Changing a minibinder against a Bacillota N-acetyltransferase

Target, an N-acetyltransferase from Bacillota (possibly one domain of it): MQIIKLREHKEKLEQAANWFHQKWEIPLSAYQESMEACLQGSETIPQWYMMIHESEIIGGLGIIENDFHNRKDLSPNICALYVEKEFRSQGIAEKLLQEACDDMKMQGVHRLYLVTDHTHLYERYGWEFIGFVQAEDEDEMLRMYSYQI

Starting minibinder: SLARLRLSPEMLRALLRMMVRDRDEFDDDDALDTFGSSPGGASSSSRRRRRERSFNRRRRRRIRRYLRRRLRRALAANGMSEEELVEELLRRFR

In silico complex, binder last:
């Protein structure tokens, strides 16, 4: 098993875009556009990470500017964290989060954010709850977490 | 015309699905279906089903938010209101 960064593996773009599309069902073109921007290489974000096992993607996440909430100043954001059911409870989510943090630290980013409906999950990974933010174009409030790199 | 929006066929289909789904579901159907939640002392399969419903709810909300943002940007770029788009889509797909 190994984590790869899309920016270093341009040949993986279509496989990754399809995988995230299948898991999250946001239109395939949205993932392709973000991943093409990642491959342009001049910006720290977006960036995409995949855990590879026997040539298959078994988990992944992305880092984007804003994950659909009203706090544009709380950036960049972790998004789309998913681990295949058969591979859960093996620390893969934690490894993916750590890889994203390490990669961003090398790029000069010192704080990451995420929004979630989960309670008590991200605290276990060392993330701090910092309050609620409003979901974009909705009345729903989301829990916002932060991690100092 | 819808061509003025420069939206892919995939995006137009996604917008149509969102509009049909908003009319049919009218929010929080998952909350009404929680009677199947675990009795006290829940089994591992019961906890798994609850986690799946929570994930599905988060996924649907993300899709809706993405589509709303994309729609808003496209409408603004073309000087079109959401009401105008709704009328155009209904005219096209009846």
């Amino acid at each position: 098993m190994q984590i790869i960064k899309l920016r270093e593996h341009k040949e993986k773009l279509e496989q990754a875009a399809n995988w995230f599309h299948q898991k999250w069902e946001i239109p395939l073109s949205a993932y392709q556009e973000s991943m093409e921007a990642c491959l342009q290489g001049s910006e720290t974000i977006p960036q995409w990470y995949m855990m590879i096992h026997e040539s298959e993607i078994i988990g992944g996440l992305g880092i984007i500017e804003n994950d659909f909430h009203n706090r544009k100043d709380l950036s960049p954001n972790i998004c789309a964290l998913y681990v295949e059911k058969e591979f859960r409870s093996q620390g893969i989510a934690e490894k993916l989060l750590q890889e994203a943090c390490d990669d961003m630290k090398m790029q000069g980013v010192h704080r990451l954010y995420l929004v979630t409906d989960h309670t008590h999950l991200y605290e276990r990974y060392g993330w701090e709850f910092i309050g609620f933010v409003q979901a974009e174009d909705e009345d729903e409030m989301l829990r916002m977490y932060s991690y100092q790199i | 015309s819808l061509a003025r929006l420069r939206l892919s066929p995939e995006m137009l289909r996604a917008l149509l699905r969102m509009m049909v789904r908003d009319r049919d579901e009218f929010d929080d159907d998952d909350a009404l279906d929680t009677f199947g939640s675990s009795p006290g002392g829940a089994s591992s399969s019961s906890r798994r089903r609850r986690r799946e419903r929570s994930f599905n709810r988060r996924r649907r909300r993300r899709i809706r938010r993405y589509l709303r943002r994309r729609l808003r940007r496209a409408l603004a770029a073309n000087g079109m209101s959401e009401e105008e788009l709704v009328e155009e889509l209904l005219r096209r797909f009846r």

The starting design meets the target mainly through its arginine-rich second helix. The site combines nonpolar and aromatic target residues (Trp24, Ile26, Pro27, Phe68, Tyr82) with many acidic ones (including Glu25, Asp67, Asp117 and the loop from Glu136 to Glu140), and Lys85 at one end. Below, residues belong to the binder unless assigned to the target.

All structures and shifts in binding are computed, and none has been checked by experiment. Each mutant is made from the running best, initially the starting design, and compared with it.

1. R48H+R65M vs. the starting design: predicted stronger. Both changes are in the second helix. Arg48 sits near the target's Lys85, positive beside positive, whereas the largely neutral His48 only grazes it. Met65 keeps Arg65's contacts with target Phe68, Ala135 and Glu138 and adds Glu136. Less repulsion or a more nonpolar neighbor for the ring could explain the gain. Both changes are kept.

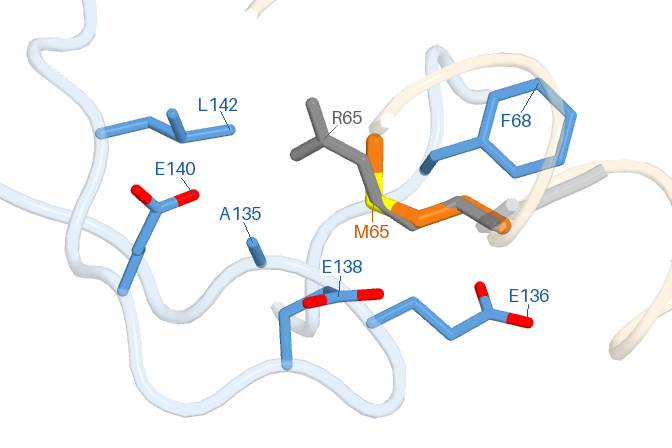
R65M near target Phe68, Ala135, Glu136 and Glu138, with the old side chain gray, the new one orange and target residues blue. Each close-up shows one of several predicted models, with close polar atoms joined by dashes; the text follows the consensus of the predictions, so the two can differ.

2. Binding-wise, the D29N+D30E+L67K mutant is predicted to be severely impaired. Loop residues Asp29 and Asp30 have no stable target contact, while Leu67, in the second helix, rests on the target's Pro27. The mutant cannot be placed reliably, so the cause is uncertain, though a charged lysine may suit that nonpolar spot poorly. The running best stands.

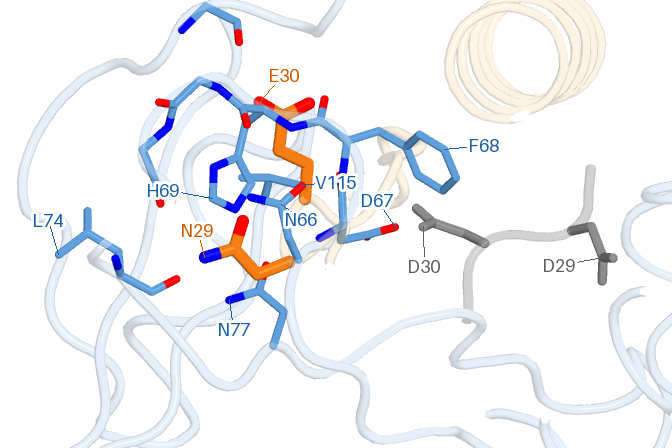
D29N+D30E laid onto the earlier design's pose, with target residues including Asp67, Phe68, His69 and Arg71.

3. Next is R58E, and predicted binding improves. Arg58, midway along the second helix, lies against the target's Asp117. Glu58 hydrogen-bonds to target Thr116 and the backbone of Asp117, despite the nearby like charge. The pose shifts: Arg62 bonds to the backbone of target Val115 and Arg64 pairs with target Glu140, while Glu10 loses its hold on target Pro27 and Leu28. The new fit apparently outweighs the repulsion, and Glu58 is carried forward.

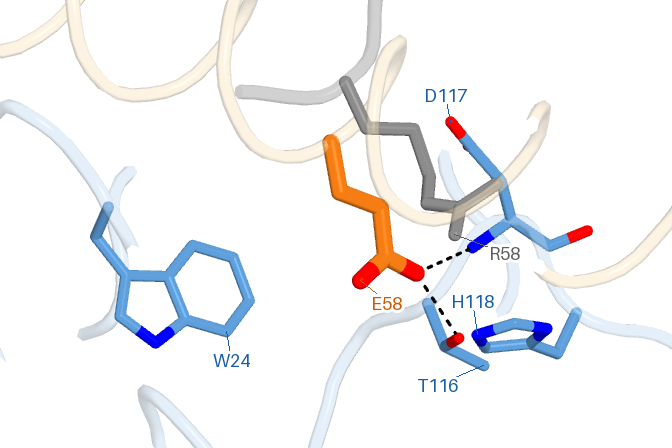
R58E with target Trp24, Thr116, Asp117 and His118.

4. For M11T+S54I, the computed verdict is beneficial. In the first helix, Met11 has no persistent contact by now, and Thr11 just brushes target Pro27 and Ser29. In the second, Ile54 reaches target Asp117 as well as the His118 that Ser54 touches. Glu10 also regains target Pro27. Slightly wider coverage may be the reason, though neither change can be credited alone. Both are kept.

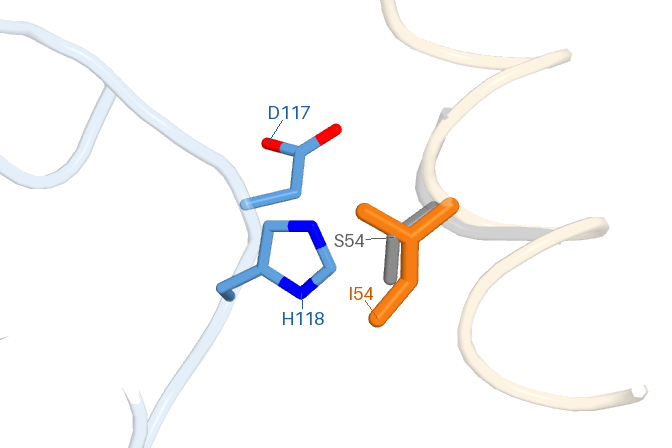
S54I beside target Asp117 and His118.

5. F55L+E58A vs. the running best: predicted weaker. Leu55 still meets target Trp24 and Tyr82, but without the ring of Phe55. Ala58 cannot make Glu58's hydrogen bonds and hardly reaches the target. Arg59 also loses its salt bridge to target Glu25, and Arg62 its bond to target Val115. Either smaller side chain could be responsible, and neither is kept.

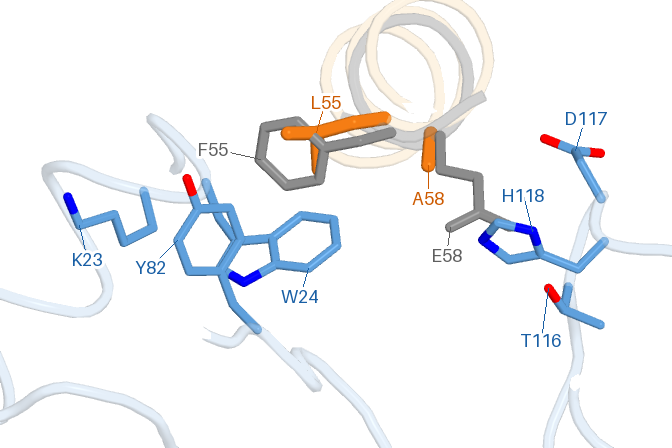
F55L+E58A with target Trp24, Tyr82, Thr116 and Asp117.

6. In modelled binding, the E52Q+I54T+Y66I mutant is greatly impaired. Gln52 lacks the charge with which Glu52 pairs with target Lys85 and Arg88. Thr54 is smaller than Ile54, and Ile66 replaces a second-helix ring that spans target Ile26, Pro27, Ala30 and Phe68. No dependable pose emerges to show which loss matters, and the mutant is dropped.

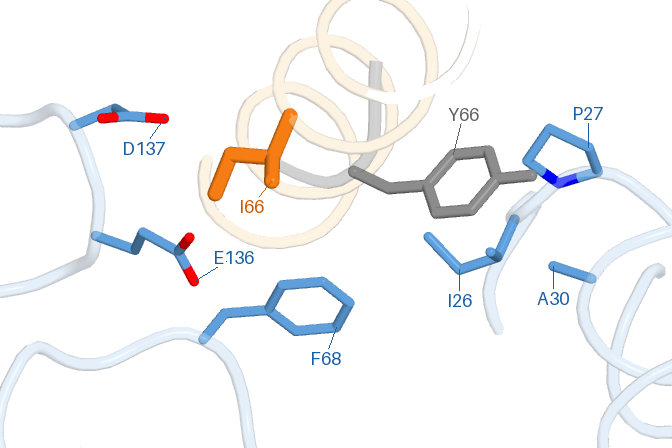
Y66I with target Ile26, Pro27, Ala30 and Phe68.

7. With R57S+R64Y+Y66I, predicted binding worsens sharply. Ser57 gives up Arg57's salt bridge to target Asp117. Tyr64 hydrogen-bonds to target Glu138, but forfeits Arg64's charge pairing with that residue and Glu140. Ile66 retains target Ile26 and Phe68 while losing Pro27 and Ala30. Charge matching and nonpolar coverage both shrink, which probably explains the fall. The running best stands.

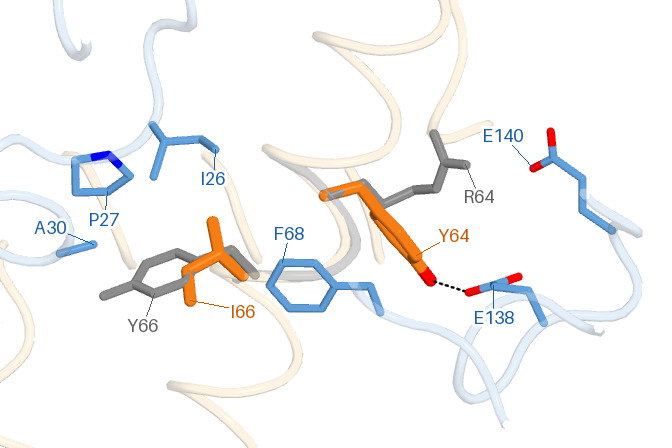
R64Y+Y66I with target Ile26, Pro27, Ala30, Phe68, Glu138 and Glu140.

8. The predicted verdict on E52Q+F55S+R59K is strongly detrimental. Gln52 loses the salt bridges to target Lys85 and Arg88, and small, polar Ser55 leaves target Trp24 and Tyr82. Lys59 reproduces Arg59's contacts with target Trp24 and Glu25, salt bridge included, so positions 52 and 55 are the likelier causes. Nothing is carried forward.

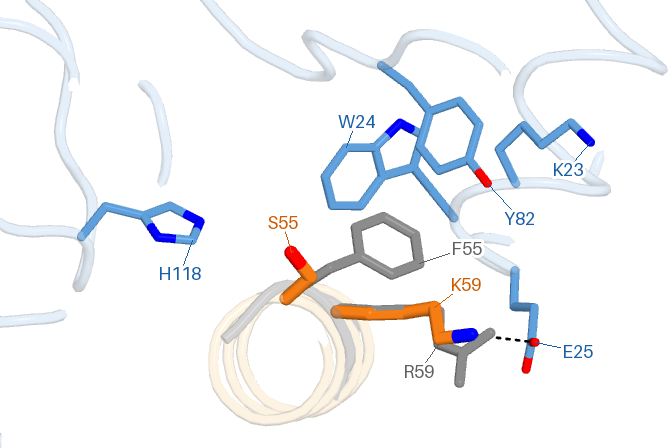
F55S+R59K with target Lys23, Trp24, Glu25 and Tyr82.

9. L5F+M65R vs. the running best: predicted roughly equivalent. Position 5, in a loop, makes no lasting contact with either side chain. The restored Arg65 touches target Phe68 and Ala135, as Met65 does, and adds salt bridges to target Glu138 and Glu140, while Arg61 loses target Leu142. Either long side chain seems acceptable at 65, and extra salt bridges need not bring a gain. The running best is retained.

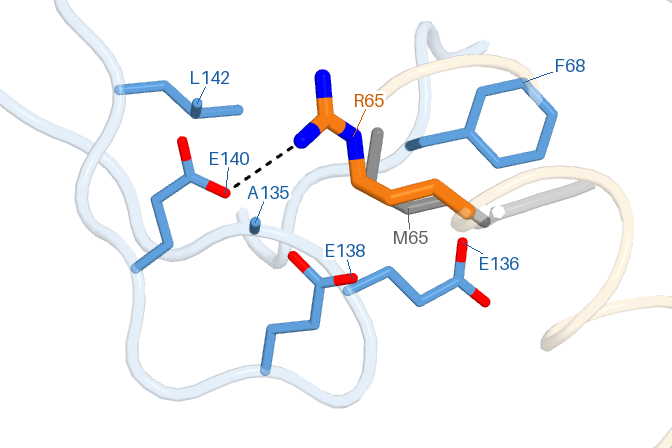
M65R with target Phe68, Ala135, Glu138, Glu140 and Leu142.

10. As for binding, the R61K+R69H+A74T mutant is predicted to be improved. All are second-helix changes. Lys61 keeps Arg61's salt bridges to target Asp117 and Glu140, and Met65 takes over the contact with target Leu142. His69 stays on target Phe68, shedding Arg69's salt bridge to target Glu136 but also its closeness to the positive target Lys72. Position 74 remains off the interface. Relief of repulsion may help, but the contacts give no clear explanation, especially as Glu58 loses its hydrogen bonds. All three changes are kept.

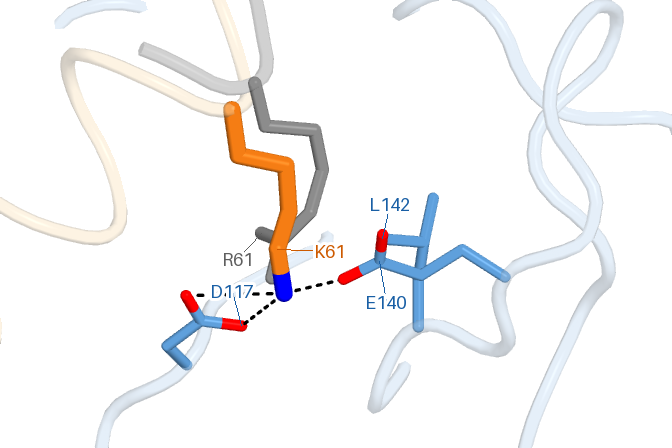
R61K with target Asp117, Glu140 and Leu142.

11. Under E58L+R68E, computed binding worsens. Glu58 now touches the target only lightly, and Leu58 settles against target Trp24. Further along the helix, Glu68 turns Arg68's salt bridge with target Glu138 into a meeting of negative charges, and Arg72 loses its pairing with target Glu136. The charge reversal is the more plausible cause, though it is not tested alone. The mutant is set aside.

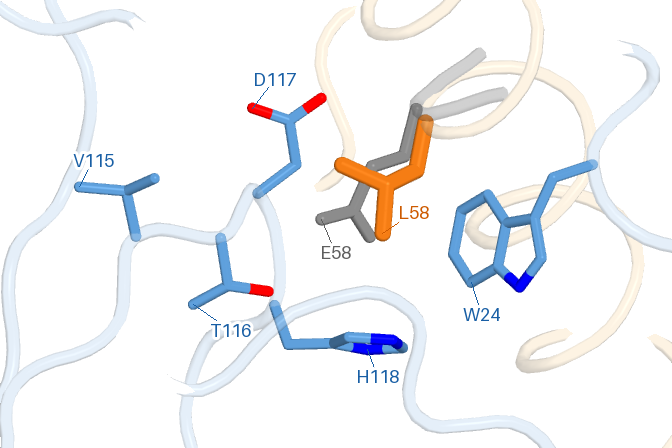
E58L with target Trp24, Val115, Thr116, Asp117 and His118.

12. For I63L+Y66L, the modelled verdict is heavily detrimental. Ile63 rests against target Glu25, which Leu63 only skims. Leu66, like isoleucine before it, holds target Ile26 and Phe68 but misses Pro27 and Ala30. A new salt bridge from Arg70 to target Glu33 does not compensate. Nonpolar character alone seems insufficient at 66 without the ring's reach. The running best stands.

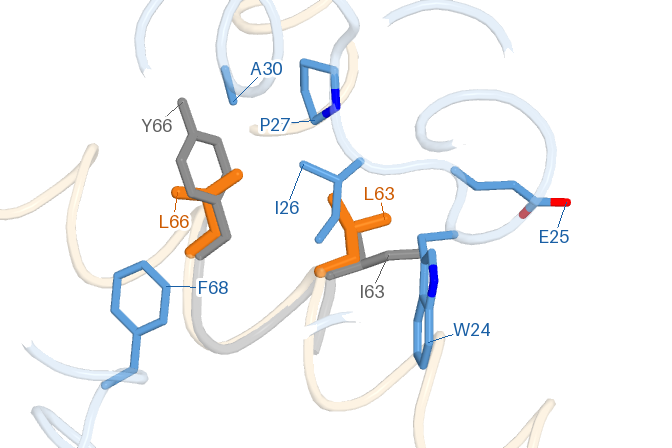
I63L+Y66L with target Glu25, Ile26, Pro27, Ala30 and Phe68.

13. A14P+Y66D vs. the running best: predicted far weaker. Ala14 has no regular target contact, but proline could disrupt the first helix. Asp66 brings a short, charged side chain to the nonpolar patch that Tyr66 covers. Either could do harm, and the mutant's placement is too uncertain to say more. It is discarded.

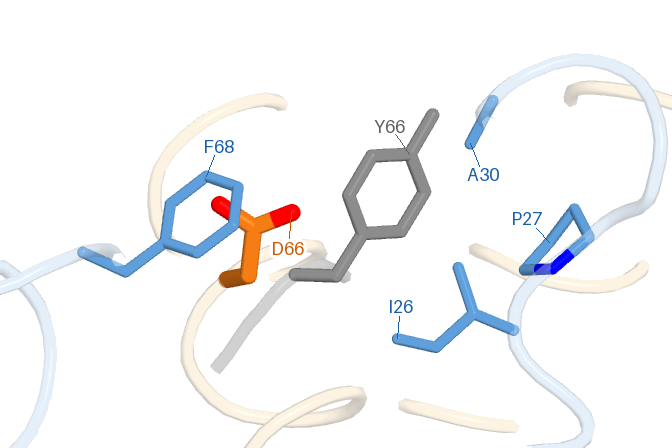
Y66D laid onto the earlier design's pose, with target Ile26, Pro27, Ala30 and Phe68.

14. Binding-wise, the R6G+S46G mutant is predicted to be essentially unchanged. Neither loop position 6 nor second-helix position 46 engages the target consistently, before or after, which probably explains the tolerance. Met65 picks up target Ala135, but the running best is retained.

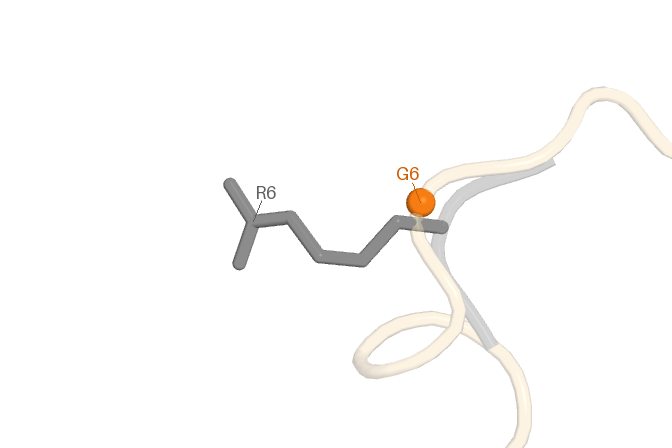
R6G, with no target residue near enough to be drawn.

15. With I54T, predicted binding holds about level. Thr54 touches target Asp117 and His118 just as Ile54 does. Both side chains branch near the backbone, so shape may matter more here than polarity. This also makes I54T an unlikely main cause of the loss in mutant 6. Ile54 stays.

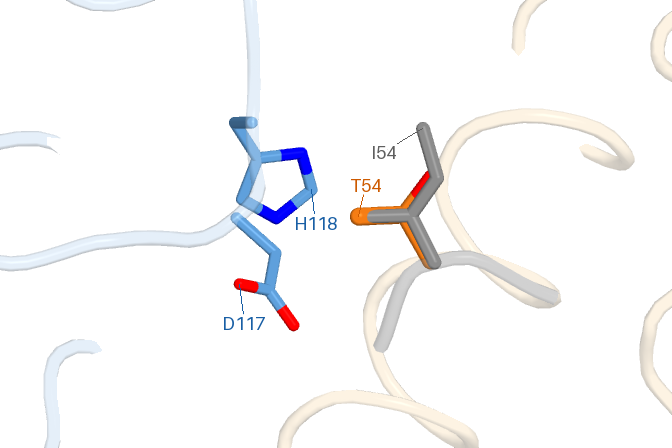
I54T beside target Asp117 and His118.

The best design overall is mutant 10, carrying M11T+R48H+S54I+R58E+R61K+R65M+R69H+A74T. Its predicted binding is far better than the start's, and its interface is modelled with confidence.

Final design: SLARLRLSPETLRALLRMMVRDRDEFDDDDALDTFGSSPGGASSSSRHRRRERIFNRERRKRIRMYLRHRLRRTLAANGMSEEELVEELLRRFR

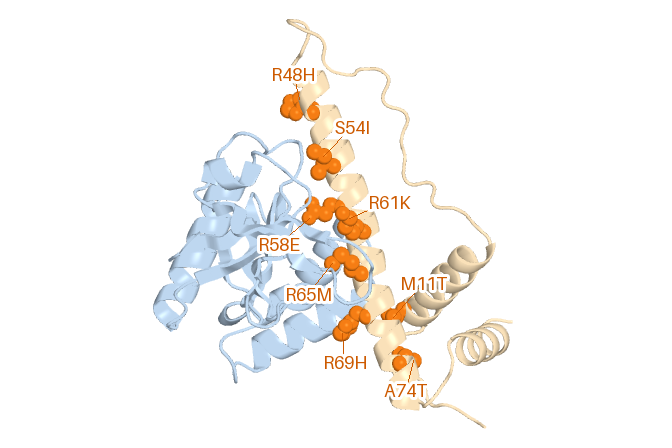
The whole final complex, with the target pale blue, the binder pale orange and side chains that differ from the start as orange spheres.

The predictions favor a helix that lays aromatic rings on the target's nonpolar patches: Tyr66 across target Ile26, Pro27, Ala30 and Phe68, and Phe55 against target Trp24 and Tyr82. Every mutant replacing either ring fares worse, although always alongside other changes.

Around these rings, they favor charges matched to the local surface. Arg59, Lys61 and Arg62 meet target Glu25, Asp117, Glu140 and Asp67, while Arg64, Arg68 and Arg72 face the target's acidic loop. Near target Lys85 and Arg88 the preference reverses, with Glu52 supplying a negative charge. Glutamate is also favored over arginine at 58, seemingly for fit rather than charge. Position 54 accepts isoleucine or threonine, and 65 methionine or arginine.

On these predictions, avoid shrinking the rings at 55 and 66, neutralizing Glu52, or facing the target's acidic loop with another acid. Adding positive charge near the target's lysines or its nonpolar Pro27 also looks unpromising.